Target, a DDE family transposase from Streptomycetaceae: MFAVELSFTVDRVGVPPSTETVEASVLRNGCGGRTRLEHLRVRRIAQAMFVVAFLAARTAGDASDFARRIGWQVSAELRHLQYIGQRVWTGDDF

Starting binder, a nanobody (VHH): QVQLQESGGGLVQAGGSLRLSCAASERGVVILSMGWFRQGPGKEREFAAAIDWFWETTYYADSVKGRFTISRDNDKNTVYLQMNSLKPDDTAVYYCAADTRIRRRGLPSESVYDYWGQGTQVTVSS

Here is the predicted structure of the unmutated complex.
């Protein structure tokens, strides 16, 4: 089990997507691969949007590749978000 | 960067109450959690309470559970520590600290906080 953190900046101008809209986009783009998305949490805090996704993946590298792909795909689908990076967590105390 | 300013410390009789405030200003980063630590005379600095924006969770040291309440102002980066039923053992310098990263759930360690206030003295007399 891995957790991956995706970070986006939210545009100051325009109407940014809701956390529900971001969640739906992650779920849509997270289907059909070797890495299985099991759960996610989305939060907007100030001018940032954070996604933590819980993944059944073979390695931390696979989790990181999944996160990078999803981050770019979500940013491409939704206006007023810019993907800025990801971080992979490993550990048992989520 | 992050700047933190504590206020609300002072002298209080045992059994009394105080409310500490920590006003934060940040530039170029987003604060994701804040906490209170305290250092009593001749003691190591210890965790008291924390609040996390991402997990929407509060944490308390066992020594303060039920007596201290951490909260935040929704409109500003200000965190409060309501301290009730104070004891002489609560005498300490209280420090506010801030973290700009999402962390694992669980009792936070001092080492996760990169930003610290100057501290405010709380003295509880018998």
């Amino acid at each position: 089990m891995f957790a991956v953190e995706l970070s986006f900046t939210v545009d100051r101008v325009g109407v940014p997507p809701s956390t529900e809209t971001v969640e739906a986009s992650v779920l849509r783009n997270g289907c059909g691969g070797r890495t299985r998305l099991e759960h996610l949490r989305v939060r907007r805090i100030a001018q940032a949007m954070f996604v933590v996704a819980f993944l059944a993946a073979r390695t931390a590298g696979d989790a990181s590749d999944f996160a990078r792909r999803i981050g770019w795909q979500v940013s491409a689908e939704l206006r007023h978000l810019q993907y800025i990076g990801q971080r992979v967590w490993t550990g048992d105390d989520f | 960067q992050v700047q933190l300013q504590e206020s609300g410390g002072g002298l209080v009789q045992a059994g009394g109450s105080l409310r500490l405030s920590c006003a934060a200003s940040e530039r170029g980063v987003v604060i994701l959690s804040m906490g209170w630590f305290r250092q009593g005379p001749g003691k190591e600095r210890e965790f008291a309470a924390a609040i996390d924006w991402f997990w929407e969770t509060t944490y308390y040291a066992d020594s303060v559970k039920g007596r201290f309440t951490i909260s935040r102002d929704n409109d500003k980066n200000t965190v409060y520590l309501q301290m009730n039923s104070l004891k002489p053992d609560d005498t300490a310098v209280y420090y506010c600290a801030a973290d700009t990263r999402i962390r694992r759930r669980g009792l936070p360690s001092e080492s996760v906080y990169d930003y610290w206030g100057q501290g405010t003295q709380v003295t509880v007399s018998s």

The site lies mostly on the target's β-strands, where Ile45, Phe50 and Val52 form a hydrophobic patch alongside the charged Glu5, Arg41, Arg43 and Arg87. The target's C-terminal stretch adds Trp89 and Phe94 in loops, and Asp92 and Asp93 in a helical segment. Numbering is sequential along each chain and follows no antibody scheme. All structures and binding outcomes here are predictions from a modelled interface, with nothing measured.

The starting nanobody is our working design, and each mutant is compared with the working design it is made from. If Phe54→Leu and Arg104→Leu are made together, the binder is predicted to bind the target far worse. Its Phe54, in CDR2, lies against target Arg41, Arg43, Ile45, Phe50 and Val52, with backbone hydrogen bonds to both arginines. Its Arg104, in CDR3, forms a salt bridge with target Asp93 and touches Phe94. The mutant has no reliable placement on the target. An aromatic ring and a charge disappear at once, so neither loss can be blamed alone.

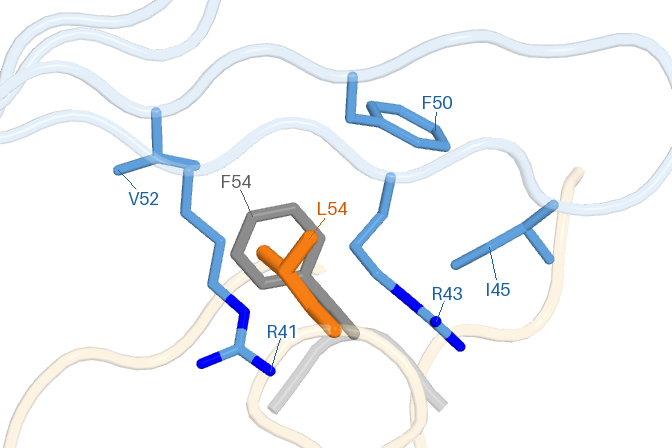
Phe54→Leu, with the old side chain in gray, the new one in orange, and target Arg41, Arg43, Ile45, Phe50 and Val52 in blue. Throughout, dashed lines are the polar contacts of just the one model drawn; the text goes by what most predictions agree on, which may be fewer bonds.

Under Phe54→Ile plus Glu56→Val, predicted affinity goes down sharply. Binder Glu56, also in CDR2, makes salt bridges with target Arg41 and Arg43, which valine cannot do, while isoleucine puts a short, branched group where the flat ring was. Either change could explain why no convincing complex emerges.

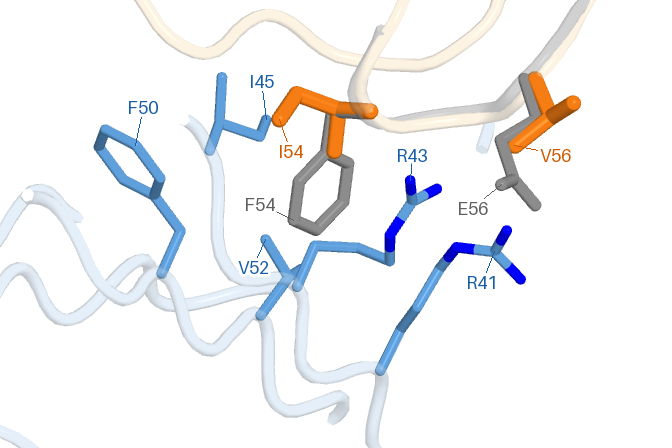
Phe54→Ile and Glu56→Val overlaid on the earlier pose, with target Arg41, Arg43, Ile45, Phe50 and Val52.

The Ile102→Phe mutant's modelled binding falls far short of the working design's. Ile102, in CDR3, nestles among target Glu5, Phe50, Val52 and Trp89 and has a backbone hydrogen bond to Arg87. Phenylalanine is also hydrophobic, yet the binder's position becomes uncertain. The likely problem is fitting a longer, rigid ring into a space that suits a compact side chain.

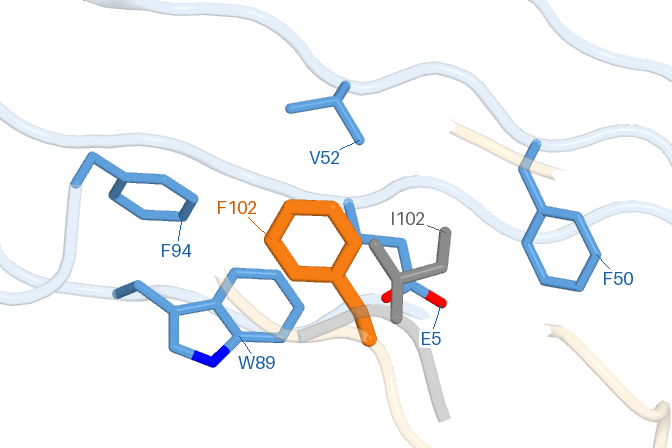
Ile102→Phe among target Glu5, Phe50, Val52, Trp89 and Phe94.

If the binder is edited by Arg105→Lys, it is expected to bind about as strongly. Arg105, in CDR3, only grazes target Asp93, and lysine makes no consistent contact with the target. A swap that keeps the charge at the edge of the interface apparently matters little. The working design retains arginine.

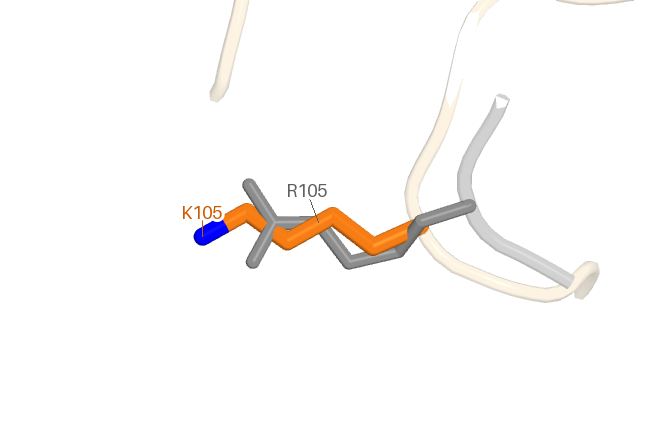
Arg105→Lys, with no target residue near enough to be drawn.

If Trp55→Gln is made, the binder is predicted to bind much worse. This CDR2 tryptophan rests against target Arg41 and Trp89, and its broad indole ring is a natural partner for both an arginine and another aromatic. Glutamine is smaller and more polar and probably cannot replace that surface, though the mutant gives no dependable pose to inspect.

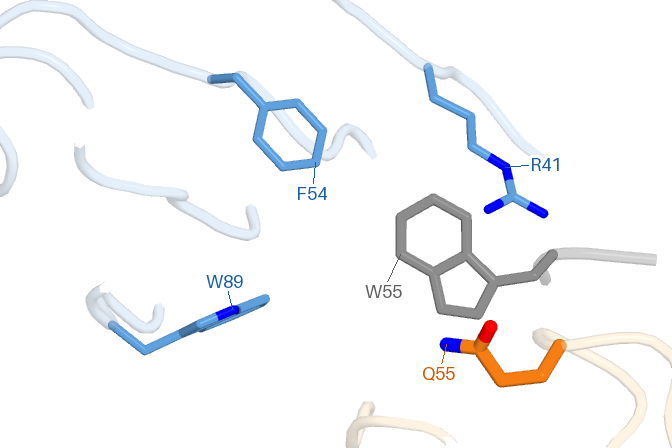
Trp55→Gln beside target Arg41, Trp89 and the target's own Phe54.

Under Glu56→Phe, computed affinity drops steeply. The glutamate lies along target Arg43 and pairs with both it and Arg41. A phenyl ring can in principle stack on arginine, but this mutant finds no well-defined binding mode. That suggests the negative charge matters here, although the added bulk may also hurt.

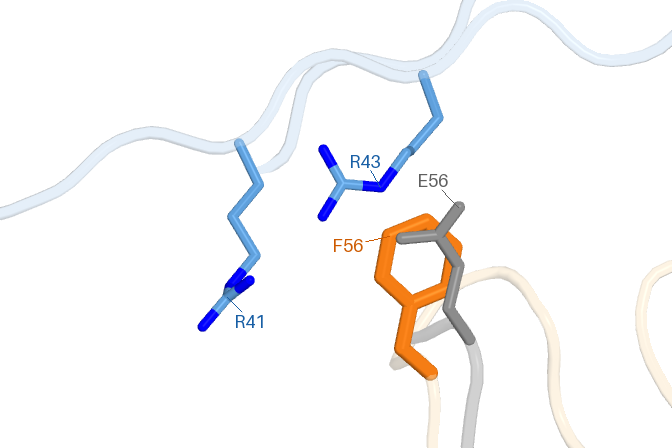
Glu56→Phe with target Arg41 and Arg43.

The Phe54→Met mutant underperforms the working design by a wide margin in predicted binding. This time binder position 54 changes alone, and that is enough to leave the complex unresolved. Methionine is hydrophobic and flexible, so greasiness seems insufficient. The flat ring may be what lets one residue meet both the target's arginines and its Ile45, Phe50 and Val52 patch.

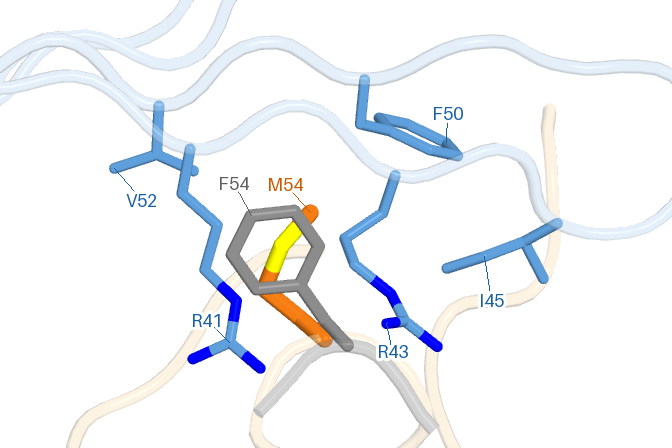
Phe54→Met against target Arg41, Arg43, Ile45, Phe50 and Val52.

If the binder is edited by Val30→Ile, it is expected to bind more strongly. Val30, in CDR1, touches target Ile45, whereas isoleucine, one carbon larger, contacts Ala46 instead. Binder Trp55 also gains a backbone hydrogen bond to target Arg41. The benefit could come from the new hydrophobic contact or from a small resettling of the loops. This mutant becomes the working design.

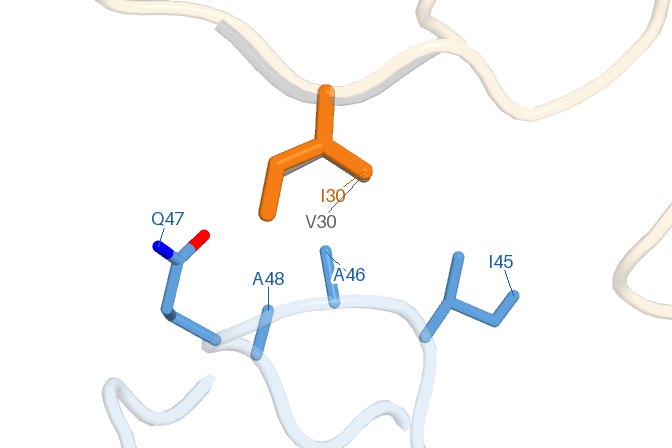
Val30→Ile near target Ile45, Ala46, Gln47 and Ala48.

If Phe54→Val is made on that background, predicted binding is far worse. In the working design, the ring still spans target Arg41, Arg43, Ile45, Phe50 and Val52, and the residue has a backbone hydrogen bond to Arg43. Valine is probably too short to bridge them, and the mutant cannot be placed with confidence.

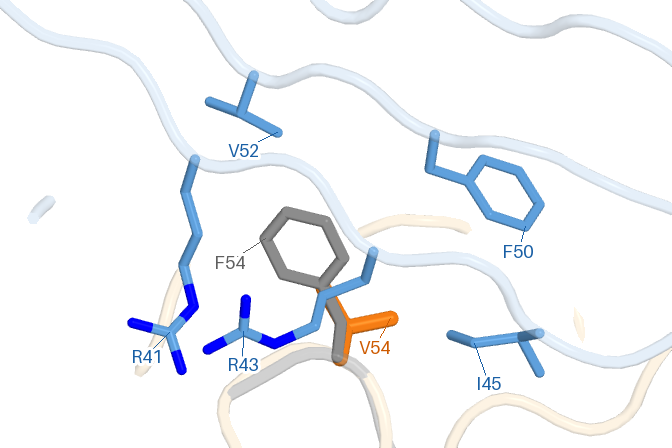
Phe54→Val overlaid on the earlier pose, with target Arg41, Arg43, Ile45, Phe50 and Val52.

Under Phe54→Asp, modelled affinity goes down a long way. An acid might seem a good match for target Arg41 and Arg43, but this position also faces Ile45, Phe50 and Val52. Aspartate would give up the ring's packing and bring a charge against nonpolar surface, which plausibly explains the lack of a credible bound pose.

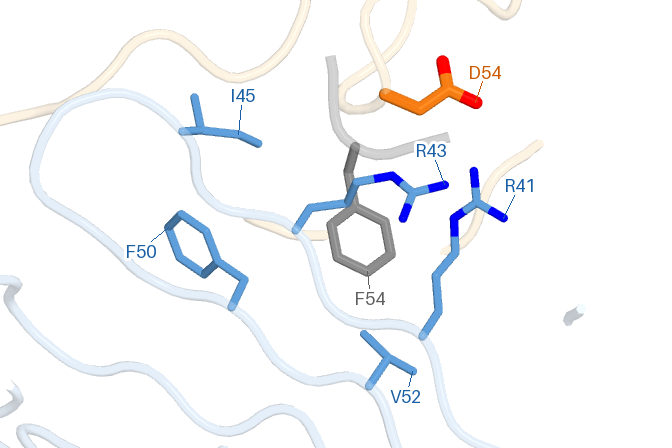
Phe54→Asp superimposed on the earlier pose, beside target Arg41, Arg43, Ile45, Phe50 and Val52.

The Phe54→Trp mutant's predicted binding lags far behind the working design's. Tryptophan keeps an aromatic face for the same target arginines and hydrophobic patch, yet no trustworthy complex results. Taken with the other replacements, this points to a space that selects for size and shape, with indole presumably too large.

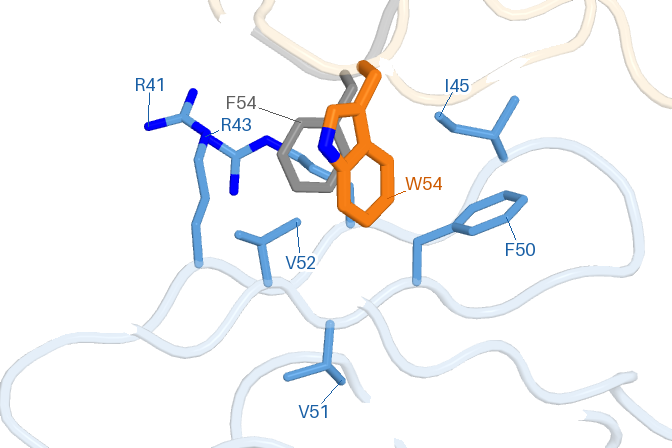
Phe54→Trp overlaid on the earlier pose, with target Arg41, Arg43, Ile45, Phe50, Val51 and Val52.

If the binder is edited by Trp55→Ile, it is expected to bind much less strongly. In the working design, Trp55 leans on target Arg41 and has a backbone hydrogen bond to it, while the mutant has no settled orientation. Since polar glutamine and nonpolar isoleucine both fare badly, the large, flat ring is probably what counts.

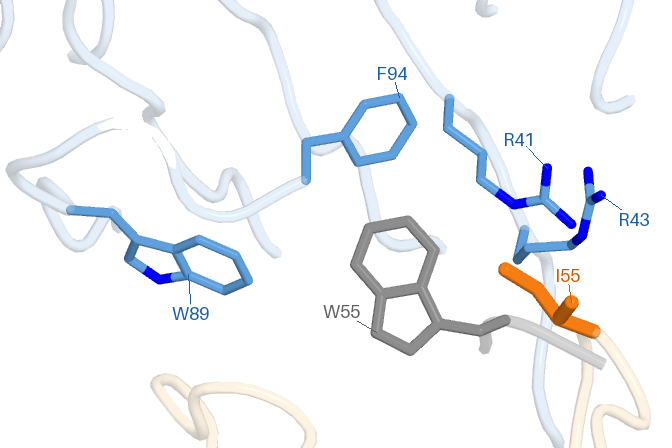
Trp55→Ile laid onto the earlier pose, with target Arg41, Arg43, Trp89 and Phe94.

If Trp55→Met and Ile102→Trp are made together, the binder is predicted to bind far worse. One mutation takes the ring away from target Arg41, and the other brings a very large ring to the spot lined by Glu5, Phe50, Val52 and Trp89. The pose is too uncertain to read new contacts from. Both positions have been sensitive on their own, so either mutation could be responsible.

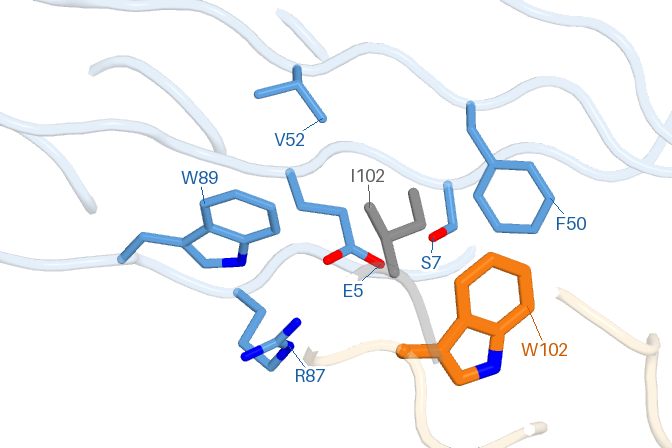
Ile102→Trp overlaid on the earlier pose, with target Glu5, Ser7, Phe50, Val52, Arg87 and Trp89.

Under Arg104→Tyr, predicted affinity goes up. Arginine sits against target Asp93 and forms a salt bridge with it. Tyrosine instead meets Trp89, Phe94 and the target's own Phe54, and its backbone hydrogen bonds to the backbone of Asp93. The salt bridge goes, as do the backbone hydrogen bonds from binder Trp55 to target Arg41 and from binder Ile102 to target Arg87. Joining that aromatic cluster seems to outweigh the losses, perhaps because a surface salt bridge competes with water and yields little net gain. The working design now carries Ile30 and Tyr104.

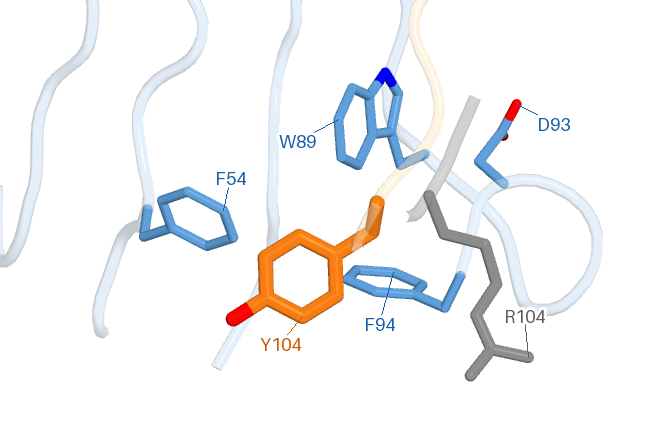
Arg104→Tyr with target Phe54, Trp89, Asp93 and Phe94.

The Trp53→Ile mutant's computed binding is far below the working design's. Trp53, in CDR2, covers target Ile45. Isoleucine keeps that contact and adds a backbone hydrogen bond to Arg43. Nearby, binder Ile30 gains contact with target Ile45, binder Trp55 reaches target Val52, and binder Glu56 picks up a salt bridge to target Arg41.

CDR3 loses ground, however. Ile102 parts from target Trp89, and Tyr104 loses both its contact with target Phe54 and its backbone bond to Asp93. One reading is that the smaller side chain lets the binder tilt toward CDR2 at the expense of CDR3, so the local gains are misleading. Trp53 stays.

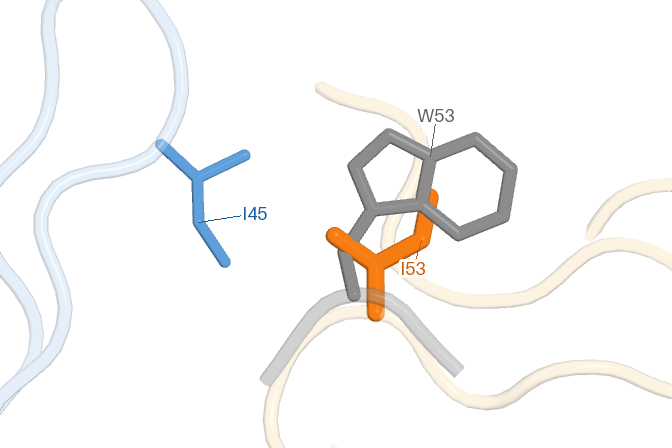
Trp53→Ile next to target Ile45.

If the binder is edited by Ile30→Val and Leu32→Ile, it is expected to bind more strongly. In the working design, Ile30 touches target Ala46 and Ala48, while the restored valine lies against Ile45 and Phe50. Its CDR1 neighbour Leu32 contacts target Ile45 and Phe50, and Ile32 keeps only Phe50. Binder Phe54 also regains a backbone hydrogen bond to target Arg41. The two CDR1 residues appear to share one patch, so the best size at position 30 may depend on what occupies 32. Leu32→Ile is not tested alone, so the credit belongs to the pair, and both enter the working design.

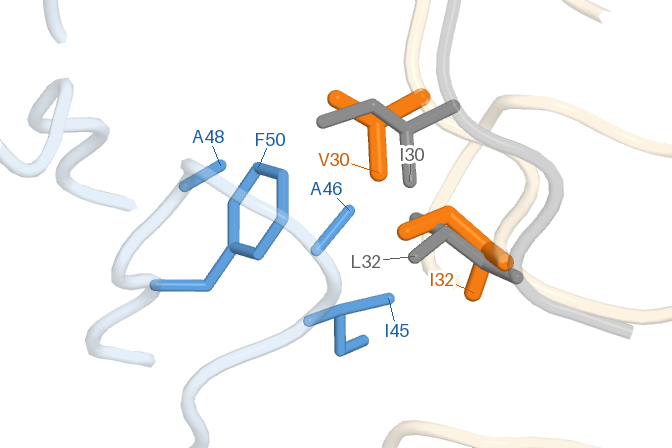
Ile30→Val and Leu32→Ile with target Ile45, Ala46, Ala48 and Phe50.

If Ile102→Tyr is made, the binder is predicted to bind far worse. Isoleucine still sits among target Glu5, Phe50, Val52 and Trp89, and with tyrosine there is no reliable bound arrangement. As with phenylalanine, a ring probably does not fit, and the hydroxyl offers no apparent rescue. Ile102 is kept.

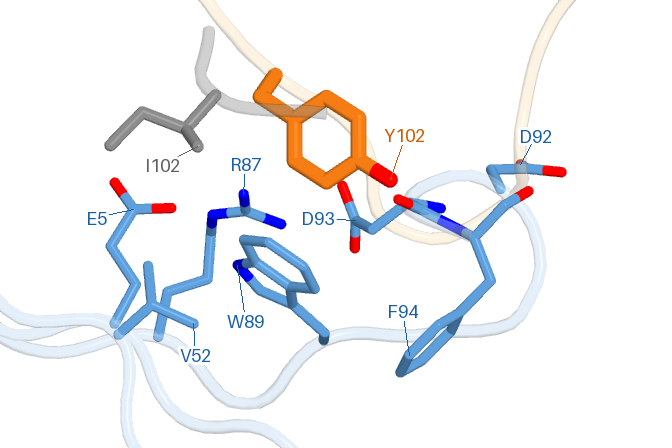
Ile102→Tyr overlaid on the earlier pose, with target Glu5, Val52, Arg87, Trp89, Asp92, Asp93 and Phe94.

The best design overall differs from the start by Leu32→Ile and Arg104→Tyr, with position 30 back at valine. It is predicted to bind far better than the starting nanobody, and its interface is modelled with confidence.

Final sequence: QVQLQESGGGLVQAGGSLRLSCAASERGVVIISMGWFRQGPGKEREFAAAIDWFWETTYYADSVKGRFTISRDNDKNTVYLQMNSLKPDDTAVYYCAADTRIRYRGLPSESVYDYWGQGTQVTVSS

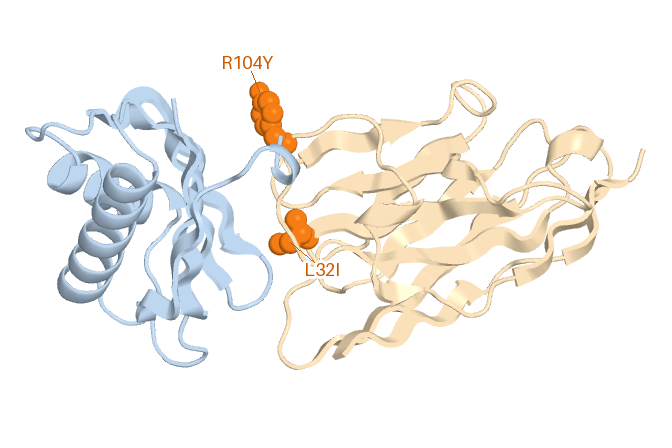
The whole final complex, with the target in pale blue, the binder in pale orange, and the side chains changed by Leu32→Ile and Arg104→Tyr as orange spheres.

For this target, the predictions favor an aromatic CDR2 laid across the strands. Binder Phe54 is central, reaching from target Arg41 and Arg43 to Ile45, Phe50 and Val52. It is flanked by Trp53 on target Ile45 and Trp55 on target Arg41 and Trp89, with Glu56 supplying a negative charge for target Arg43. In CDR3, they favor a compact, branched Ile102 against target Phe50, Val52 and Trp89, and an aromatic Tyr104 against Trp89 and Phe94. In CDR1, small branched hydrophobics are best chosen as a pair, with Val30 and Ile32 sharing the surface around target Ile45 and Phe50. Peripheral position 105 accepts arginine or lysine.

The changes to avoid, going by these predictions, are aliphatic, acidic or larger residues at binder position 54, smaller nonaromatic residues in place of Trp53 or Trp55, a hydrophobic residue in place of Glu56, and an aromatic ring at 102.